Client: The target is a virion structural protein, or possibly one domain of it: MANSFKLKTFDGSSTAANTDMTIYTCPASTEATIIGMSIANITTSQITVDVKVENNDGDNIFIIRDAPIPSGGTLIPVGGDQKLVLEASDLVKVQSDTANSADTALSVLEIS

The starting nanobody, numbered sequentially, is: EVQLVESGGGLVQAGGSLRLSCVASGITIGTRQMAWYRQPPGNERDWVATIDKDKTNYADSVKGRFTVSRDNAKNTLYLQMNSLEPEDTATYYCWDDRDQIWGQGTLVTVSS

Backbone model:
Amino acid sequence: MANSFKLKTFDGSSTAANTDMTIYTCPASTEATIIGMSIANITTSQITVDVKVENNDGDNIFIIRDAPIPSGGTLIPVGGDQKLVLEASDLVKVQSDTANSADTALSVLEIS
Amino acid sequence: EVQLVESGGGLVQAGGSLRLSCVASGITIGTRQMAWYRQPPGNERDWVATIDKDKTNYADSVKGRFTVSRDNAKNTLYLQMNSLEPEDTATYYCWDDRDQIWGQGTLVTVSS
Repeated sequence: MANSFKLKTFDGSSTAANTDMTIYTCPASTEATIIGMSIANITTSQITVDVKVENNDGDNIFIIRDAPIPSGGTLIPVGGDQKLVLEASDLVKVQSDTANSADTALSVLEIS
Repeated sequence: EVQLVESGGGLVQAGGSLRLSCVASGITIGTRQMAWYRQPPGNERDWVATIDKDKTNYADSVKGRFTVSRDNAKNTLYLQMNSLEPEDTATYYCWDDRDQIWGQGTLVTVSS
């Protein structure tokens, strides 16, 4: 059994508009705890974002839906008292209404 | 092991056309969310187009000129690029969103 802290990032300059983007896929034989997640708007206008978890049964559950982030703002979908536990093959996904818009960072503890 | 292999890049005159191919192995692309990105020299990777099931989405800079498609019998993703401009010069990458796999890239150079 190994415990590993990971940083997963998605470069906002690569954001696809109106398309779910997978930020993290929990590896096989691994359980993960999301310690924190941030989404920063790197544009000069407001953007709107969704955050979803897709479980290994294929269910898509919104953590955040249609959340506005003002220019220069940051959304913290997971942090403080909220923790998310992922099993193997579970996904964390982000969608933005705006291309080139959303720097995403995810801090994860993996136990394998 | 999942691998994505791009081909079809080369030197082309402005106004010309190229068709890029991305052959997948280790997965069946089927209805998976797949995308094309490009990295201009000295710049970051930039989103170009996404195909997800029956839906396609394009960056504003390529809309009307580029078409993403796939041929499931050949397990291949395509990017048809028409009316090429010098600003389209970049290394083009195929992306599998689910497994977060990049291809090796294929260089497209558009001369004026």

Consultant: All structures here, and all verdicts on whether binding rises, falls or holds, are computed rather than measured.

Client: What does the first round, Q100H in the binder's CDR3, do?

Consultant: Predicted binding is improved, making this the running best. Glutamine lay against target T22 and hydrogen-bonded to the backbones of T22 and I23. Histidine keeps only the T22 bond but rests its ring on target F10. Binder W95 also settles against F10 and M21, while binder E44 loses its bond to target S13. The added aromatic packing probably outweighs the lost bonds.

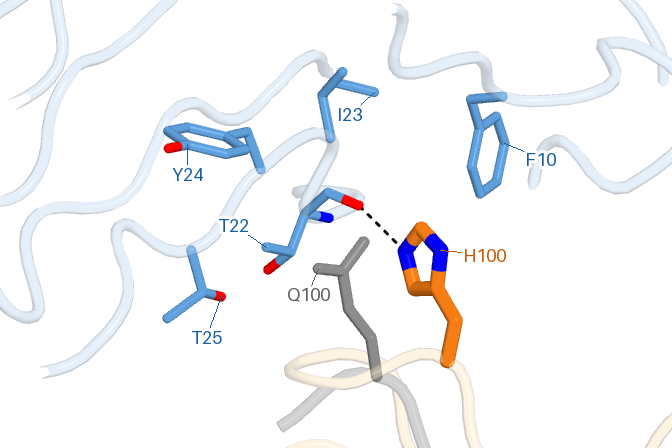
Q100H near target F10, T22 and I23, with the old side chain gray, the new one orange and target residues blue. Dashes in these pictures mark polar contacts in a single prediction; the discussion ignores those that don't recur across predictions.

Client: What about D97E, also in CDR3?

Consultant: It is expected to be a much weaker binder. Aspartate packs against target M21 and T22 and hydrogen-bonds to both the backbone and side chain of T22. With glutamate, no reliable binding arrangement emerges. The charge is the same, so the extra carbon may spoil the fit.

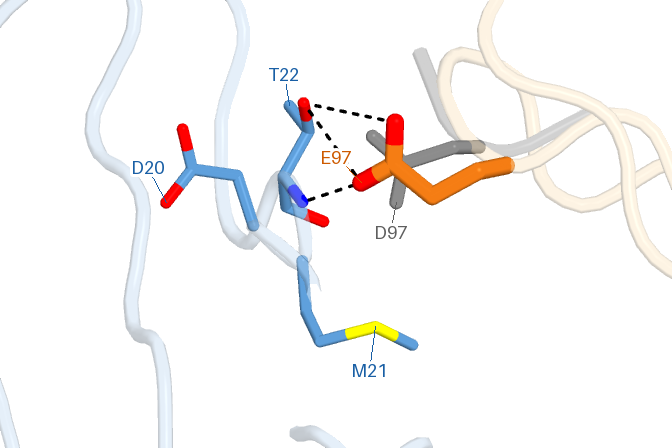
D97E beside target D20, M21 and T22.

Client: And H100T?

Consultant: That is a large predicted loss, leaving the nanobody's placement uncertain. Threonine is probably too short to replace histidine's contact with target F10 and its bond to the T22 backbone.

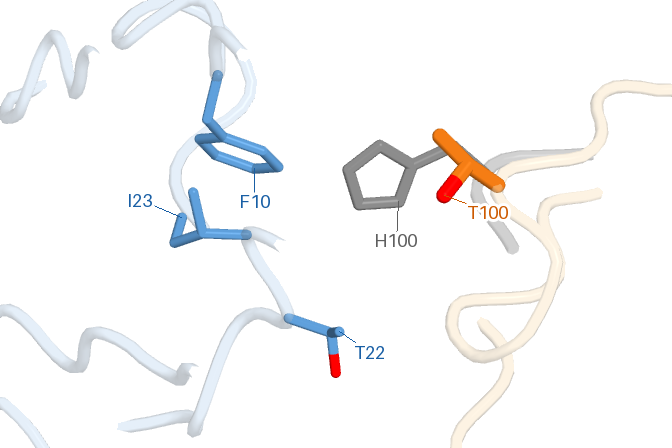
H100T overlaid on the earlier design's pose, near target F10, T22 and I23.

Client: How does R98K in CDR3 fare?

Consultant: Predicted binding is reduced. Arginine only grazes target T22, T25 and L91, and lysine grazes just the first two. Binder T50 and N57 also lose contact with target T19. Positive charge alone apparently cannot stand in for arginine.

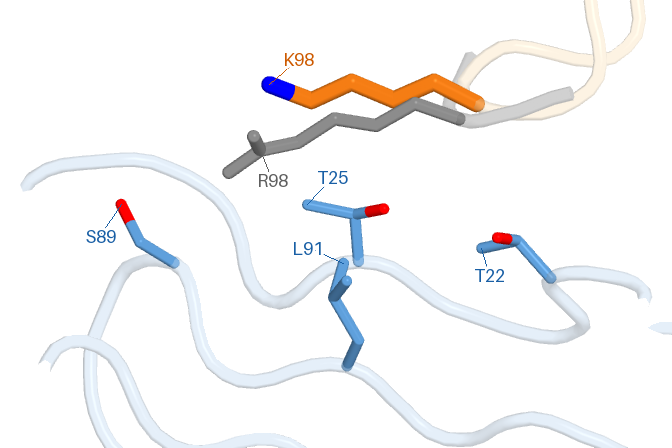
R98K among target T22, T25 and L91.

Client: What happens with D97M?

Consultant: It is predicted to be severely damaging, and no dependable complex is found. Methionine offers nonpolar bulk but cannot reproduce aspartate's hydrogen bonds to target T22, which may be why.

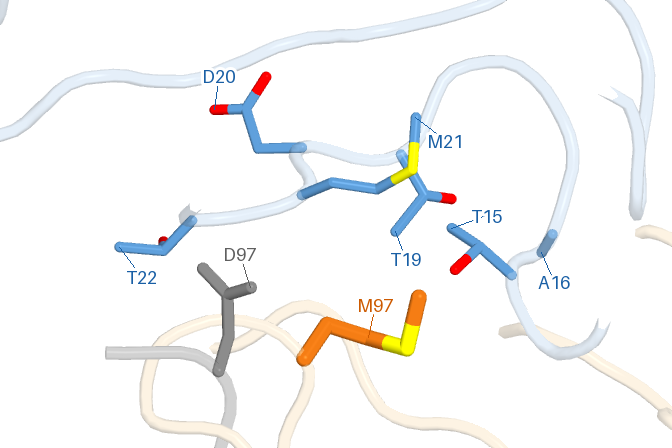
D97M near target D20, M21 and T22.

Client: What about T50V in CDR2?

Consultant: This mutation is expected to enhance affinity, and it joins H100 in the running best. Both residues pack against target T19, but valine has a methyl in place of the hydroxyl, which plausibly suits a snug contact. Binder framework residues D46 and W47 gain hydrogen bonds to target S14, where W47 now packs too. In exchange, binder W47, N57 and W95 give up contacts with target A17, T19 and M21, respectively.

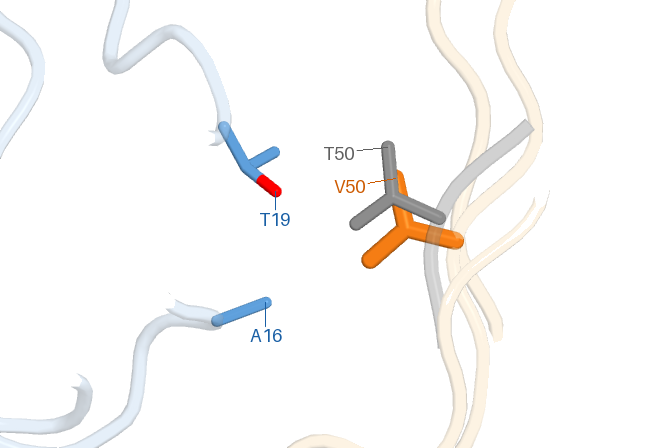
T50V next to target A16 and T19.

Client: And D99G in CDR3?

Consultant: It is expected to be a weaker binder. Aspartate merely brushes target T25, and glycine makes no lasting contact. Binder Q33 gains packing on target D20, and R98 a salt bridge to target E54, but W47 loses its bond to target N100 and W95 leaves F10. Glycine may loosen the loop.

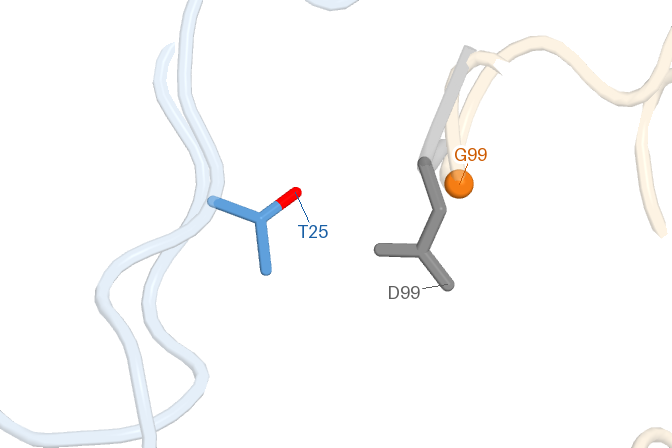
D99G near target T25.

Client: What does N57L do in CDR2?

Consultant: Predicted binding falls. Asparagine sits against target A16 and hydrogen-bonds to the A17 backbone. Leucine trades both for packing on T19, which seems too little compensation.

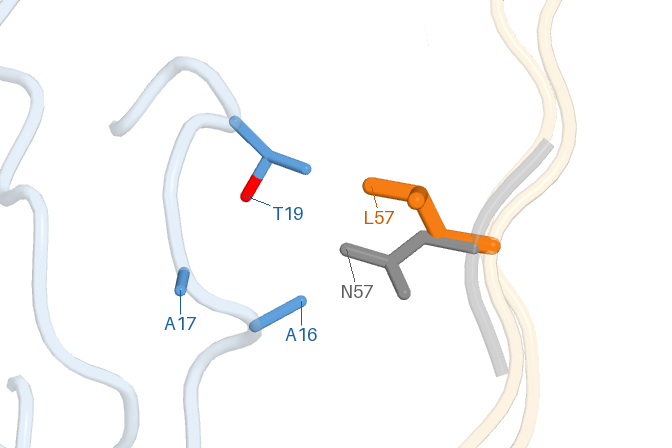
N57L beside target A16, A17 and T19.

Client: How about D99V?

Consultant: It is expected to reduce affinity sharply. Aspartate's light touch on target T25 goes, and valine finds no steady partner. So small a change in contacts doesn't explain the drop.

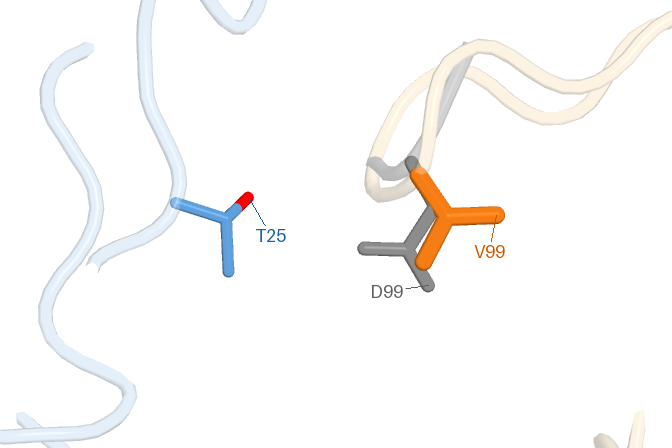
D99V near target T25.

Client: And R98I?

Consultant: The predicted loss is large. In the running best, R98 packs on target L91 and hydrogen-bonds to T25 through its own backbone. Isoleucine keeps both interactions, so the contacts leave the result unexplained.

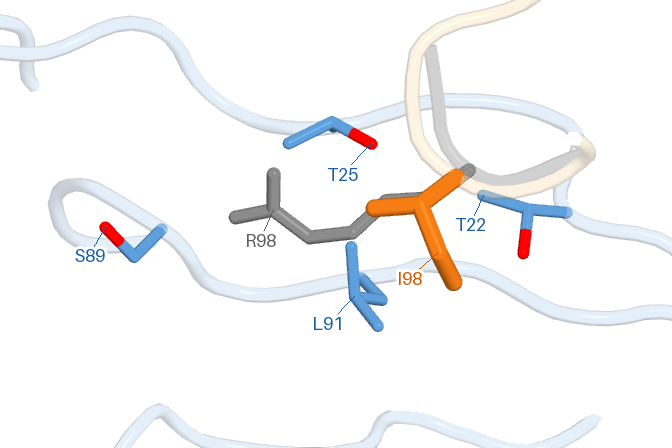
R98I among target T22, T25 and L91.

Client: What comes of D97N?

Consultant: Predicted binding is greatly reduced, with no trustworthy pose. Asparagine is close to aspartate in size, but it is neutral and swaps an acceptor oxygen for a donor. The bonds to target T22 may therefore need the carboxylate itself.

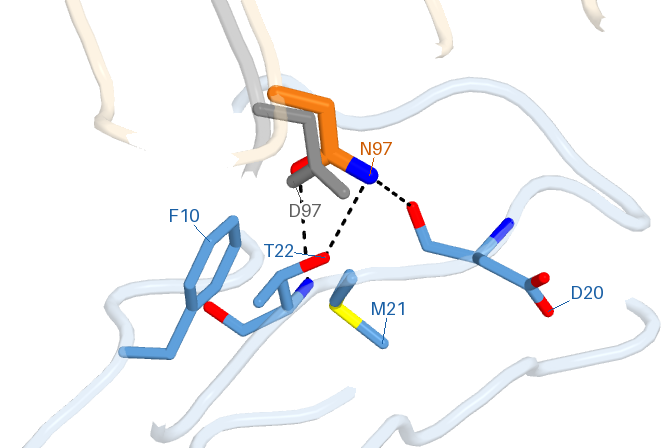
D97N near target D20, M21 and T22.

Client: What about R98M?

Consultant: It is expected to be a far weaker binder, although the backbone bond to target T25 and the packing on L91 survive. As with isoleucine, a nonpolar side chain seems a poor substitute, for reasons the contacts don't show.

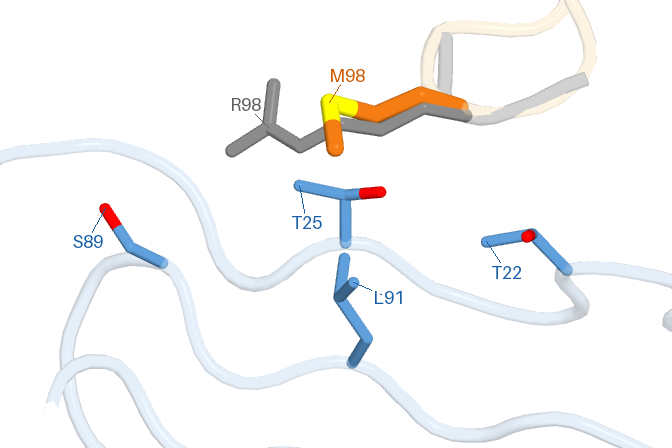
R98M among target T22, T25 and L91.

Client: And D97L?

Consultant: It is predicted to be highly damaging, and the binding mode becomes uncertain. Leucine branches much as aspartate does, but has no side-chain oxygens to bond with target T22.

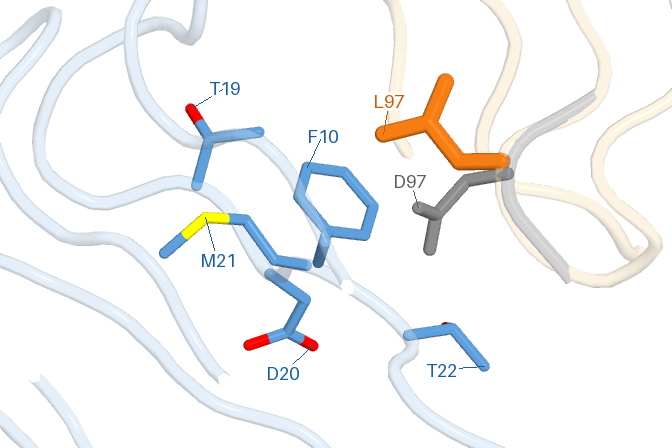
D97L overlaid on the earlier design's pose, near target D20, M21 and T22.

Client: How does Q33R in CDR1 turn out?

Consultant: It brings a steep predicted loss. Glutamine hydrogen-bonds to the backbone of target D20, whereas the arginine variant cannot be placed with confidence. A positive charge near D20 might look attractive, but the longer side chain may not fit.

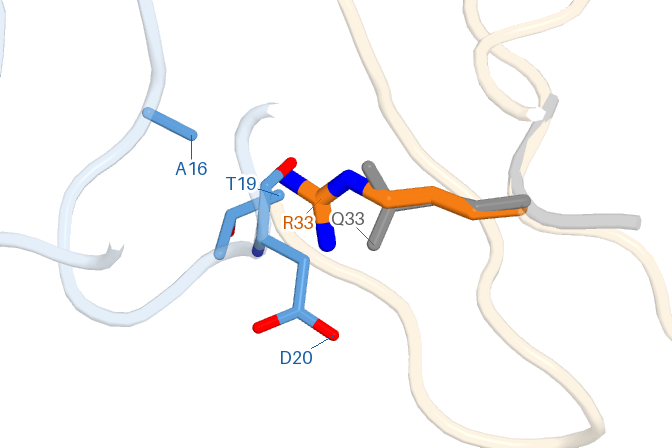
Q33R overlaid on the earlier design's pose, near target A16, T19 and D20.

Client: What about R98H?

Consultant: Predicted binding is reduced, though less than with isoleucine or methionine. Histidine also retains the contacts with target T25 and L91. Its polarity may replace part of what arginine offers, but the contacts don't separate these variants.

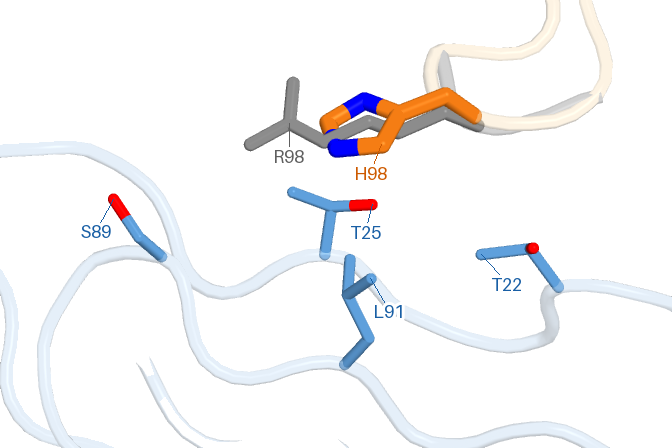
R98H among target T22, T25 and L91.

Client: And N57F?

Consultant: It is predicted to be advantageous, and joins H100 and V50 in the running best. Phenylalanine gives up asparagine's contact with target A16 and bond to A17, and lies across N18 and T19. Binder Q33 also gains packing on target D20. Leucine reached only T19, so the broader ring may cover enough surface to repay the lost bond.

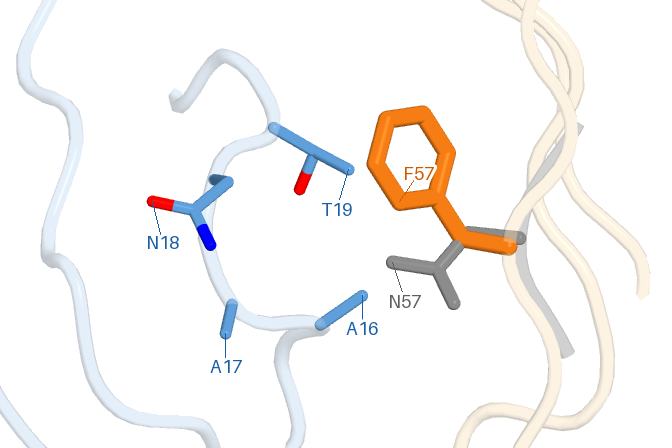
N57F beside target A16, A17, N18 and T19.

Client: What does D97L do with F57 in place?

Consultant: Again it is expected to reduce affinity greatly, with no convincing pose. The new ring apparently cannot make up for removing the aspartate that grips target M21 and T22.

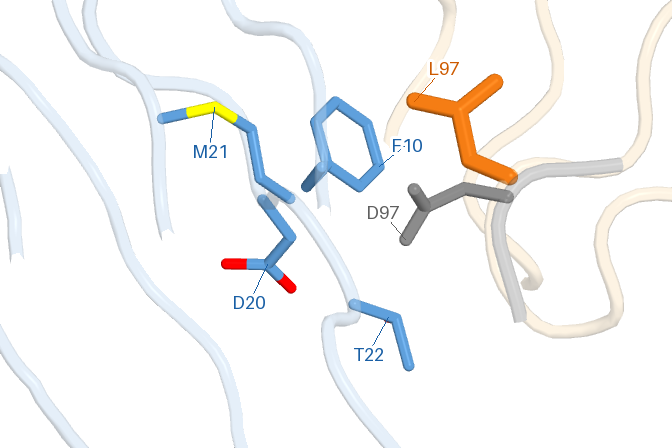
D97L overlaid on the earlier design's pose, near target F10, M21 and T22.

Client: How about Q33D?

Consultant: Predicted binding is much reduced. Glutamine's backbone bond and packing at target D20 disappear, and aspartate puts a negative charge beside that acidic residue. It gains a salt bridge to target K93, and binder D52 bonds to the D20 backbone, but binder K53 also comes close to the like-charged K93. Repulsion and the lost contacts probably dominate.

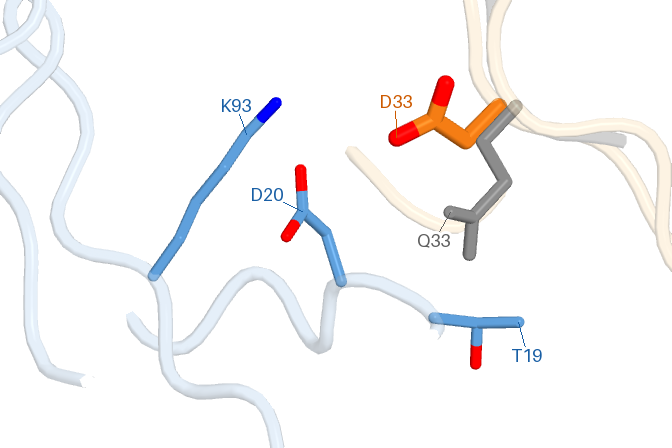
Q33D among target T19, D20 and K93.

Client: And D99E?

Consultant: That is a large predicted loss. Glutamate keeps the charge and, like aspartate, only skims target T25, so the contacts give no explanation. Since glycine and valine also fared worse, aspartate may help shape CDR3.

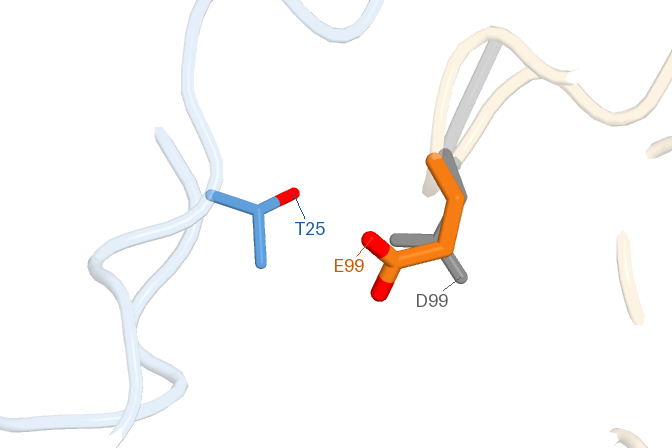
D99E near target T25.

Client: Which design is best overall?

Consultant: The one carrying Q100H, T50V and N57F. It is expected to be a much stronger binder than the starting nanobody, and its interface is modelled with confidence: EVQLVESGGGLVQAGGSLRLSCVASGITIGTRQMAWYRQPPGNERDWVAVIDKDKTFYADSVKGRFTVSRDNAKNTLYLQMNSLEPEDTATYYCWDDRDHIWGQGTLVTVSS

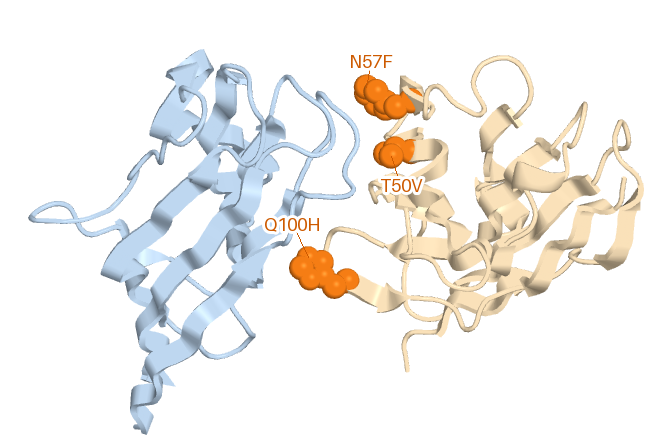
The final complex, with the target pale blue, the binder pale orange and side chains that differ from the start as orange spheres.

Client: What does this target want from a binder?

Consultant: Along the target's strands, the predictions favor a short carboxylate at binder position 97, hydrogen-bonded to T22, and histidine at 100, bonding to the T22 backbone while packing on F10. They also favor arginine at 98, beside target T25 and L91, and aspartate at 99, despite its minimal contact.

Along the target's loop, they favor a small nonpolar side chain at binder position 50 against T19, an aromatic ring at 57 over N18 and T19, and neutral glutamine at 33 bonding to the D20 backbone. Binder framework residues Y37, D46 and W47 hold target S14, with W47 also reaching T15, A16 and N100, though none of the three was mutated.

The predictions argue against either charge at 33, leucine at 57, threonine at 100, and every replacement tried at 97 to 99, especially nonpolar side chains. Even swaps as conservative as aspartate to glutamate or asparagine are best avoided there.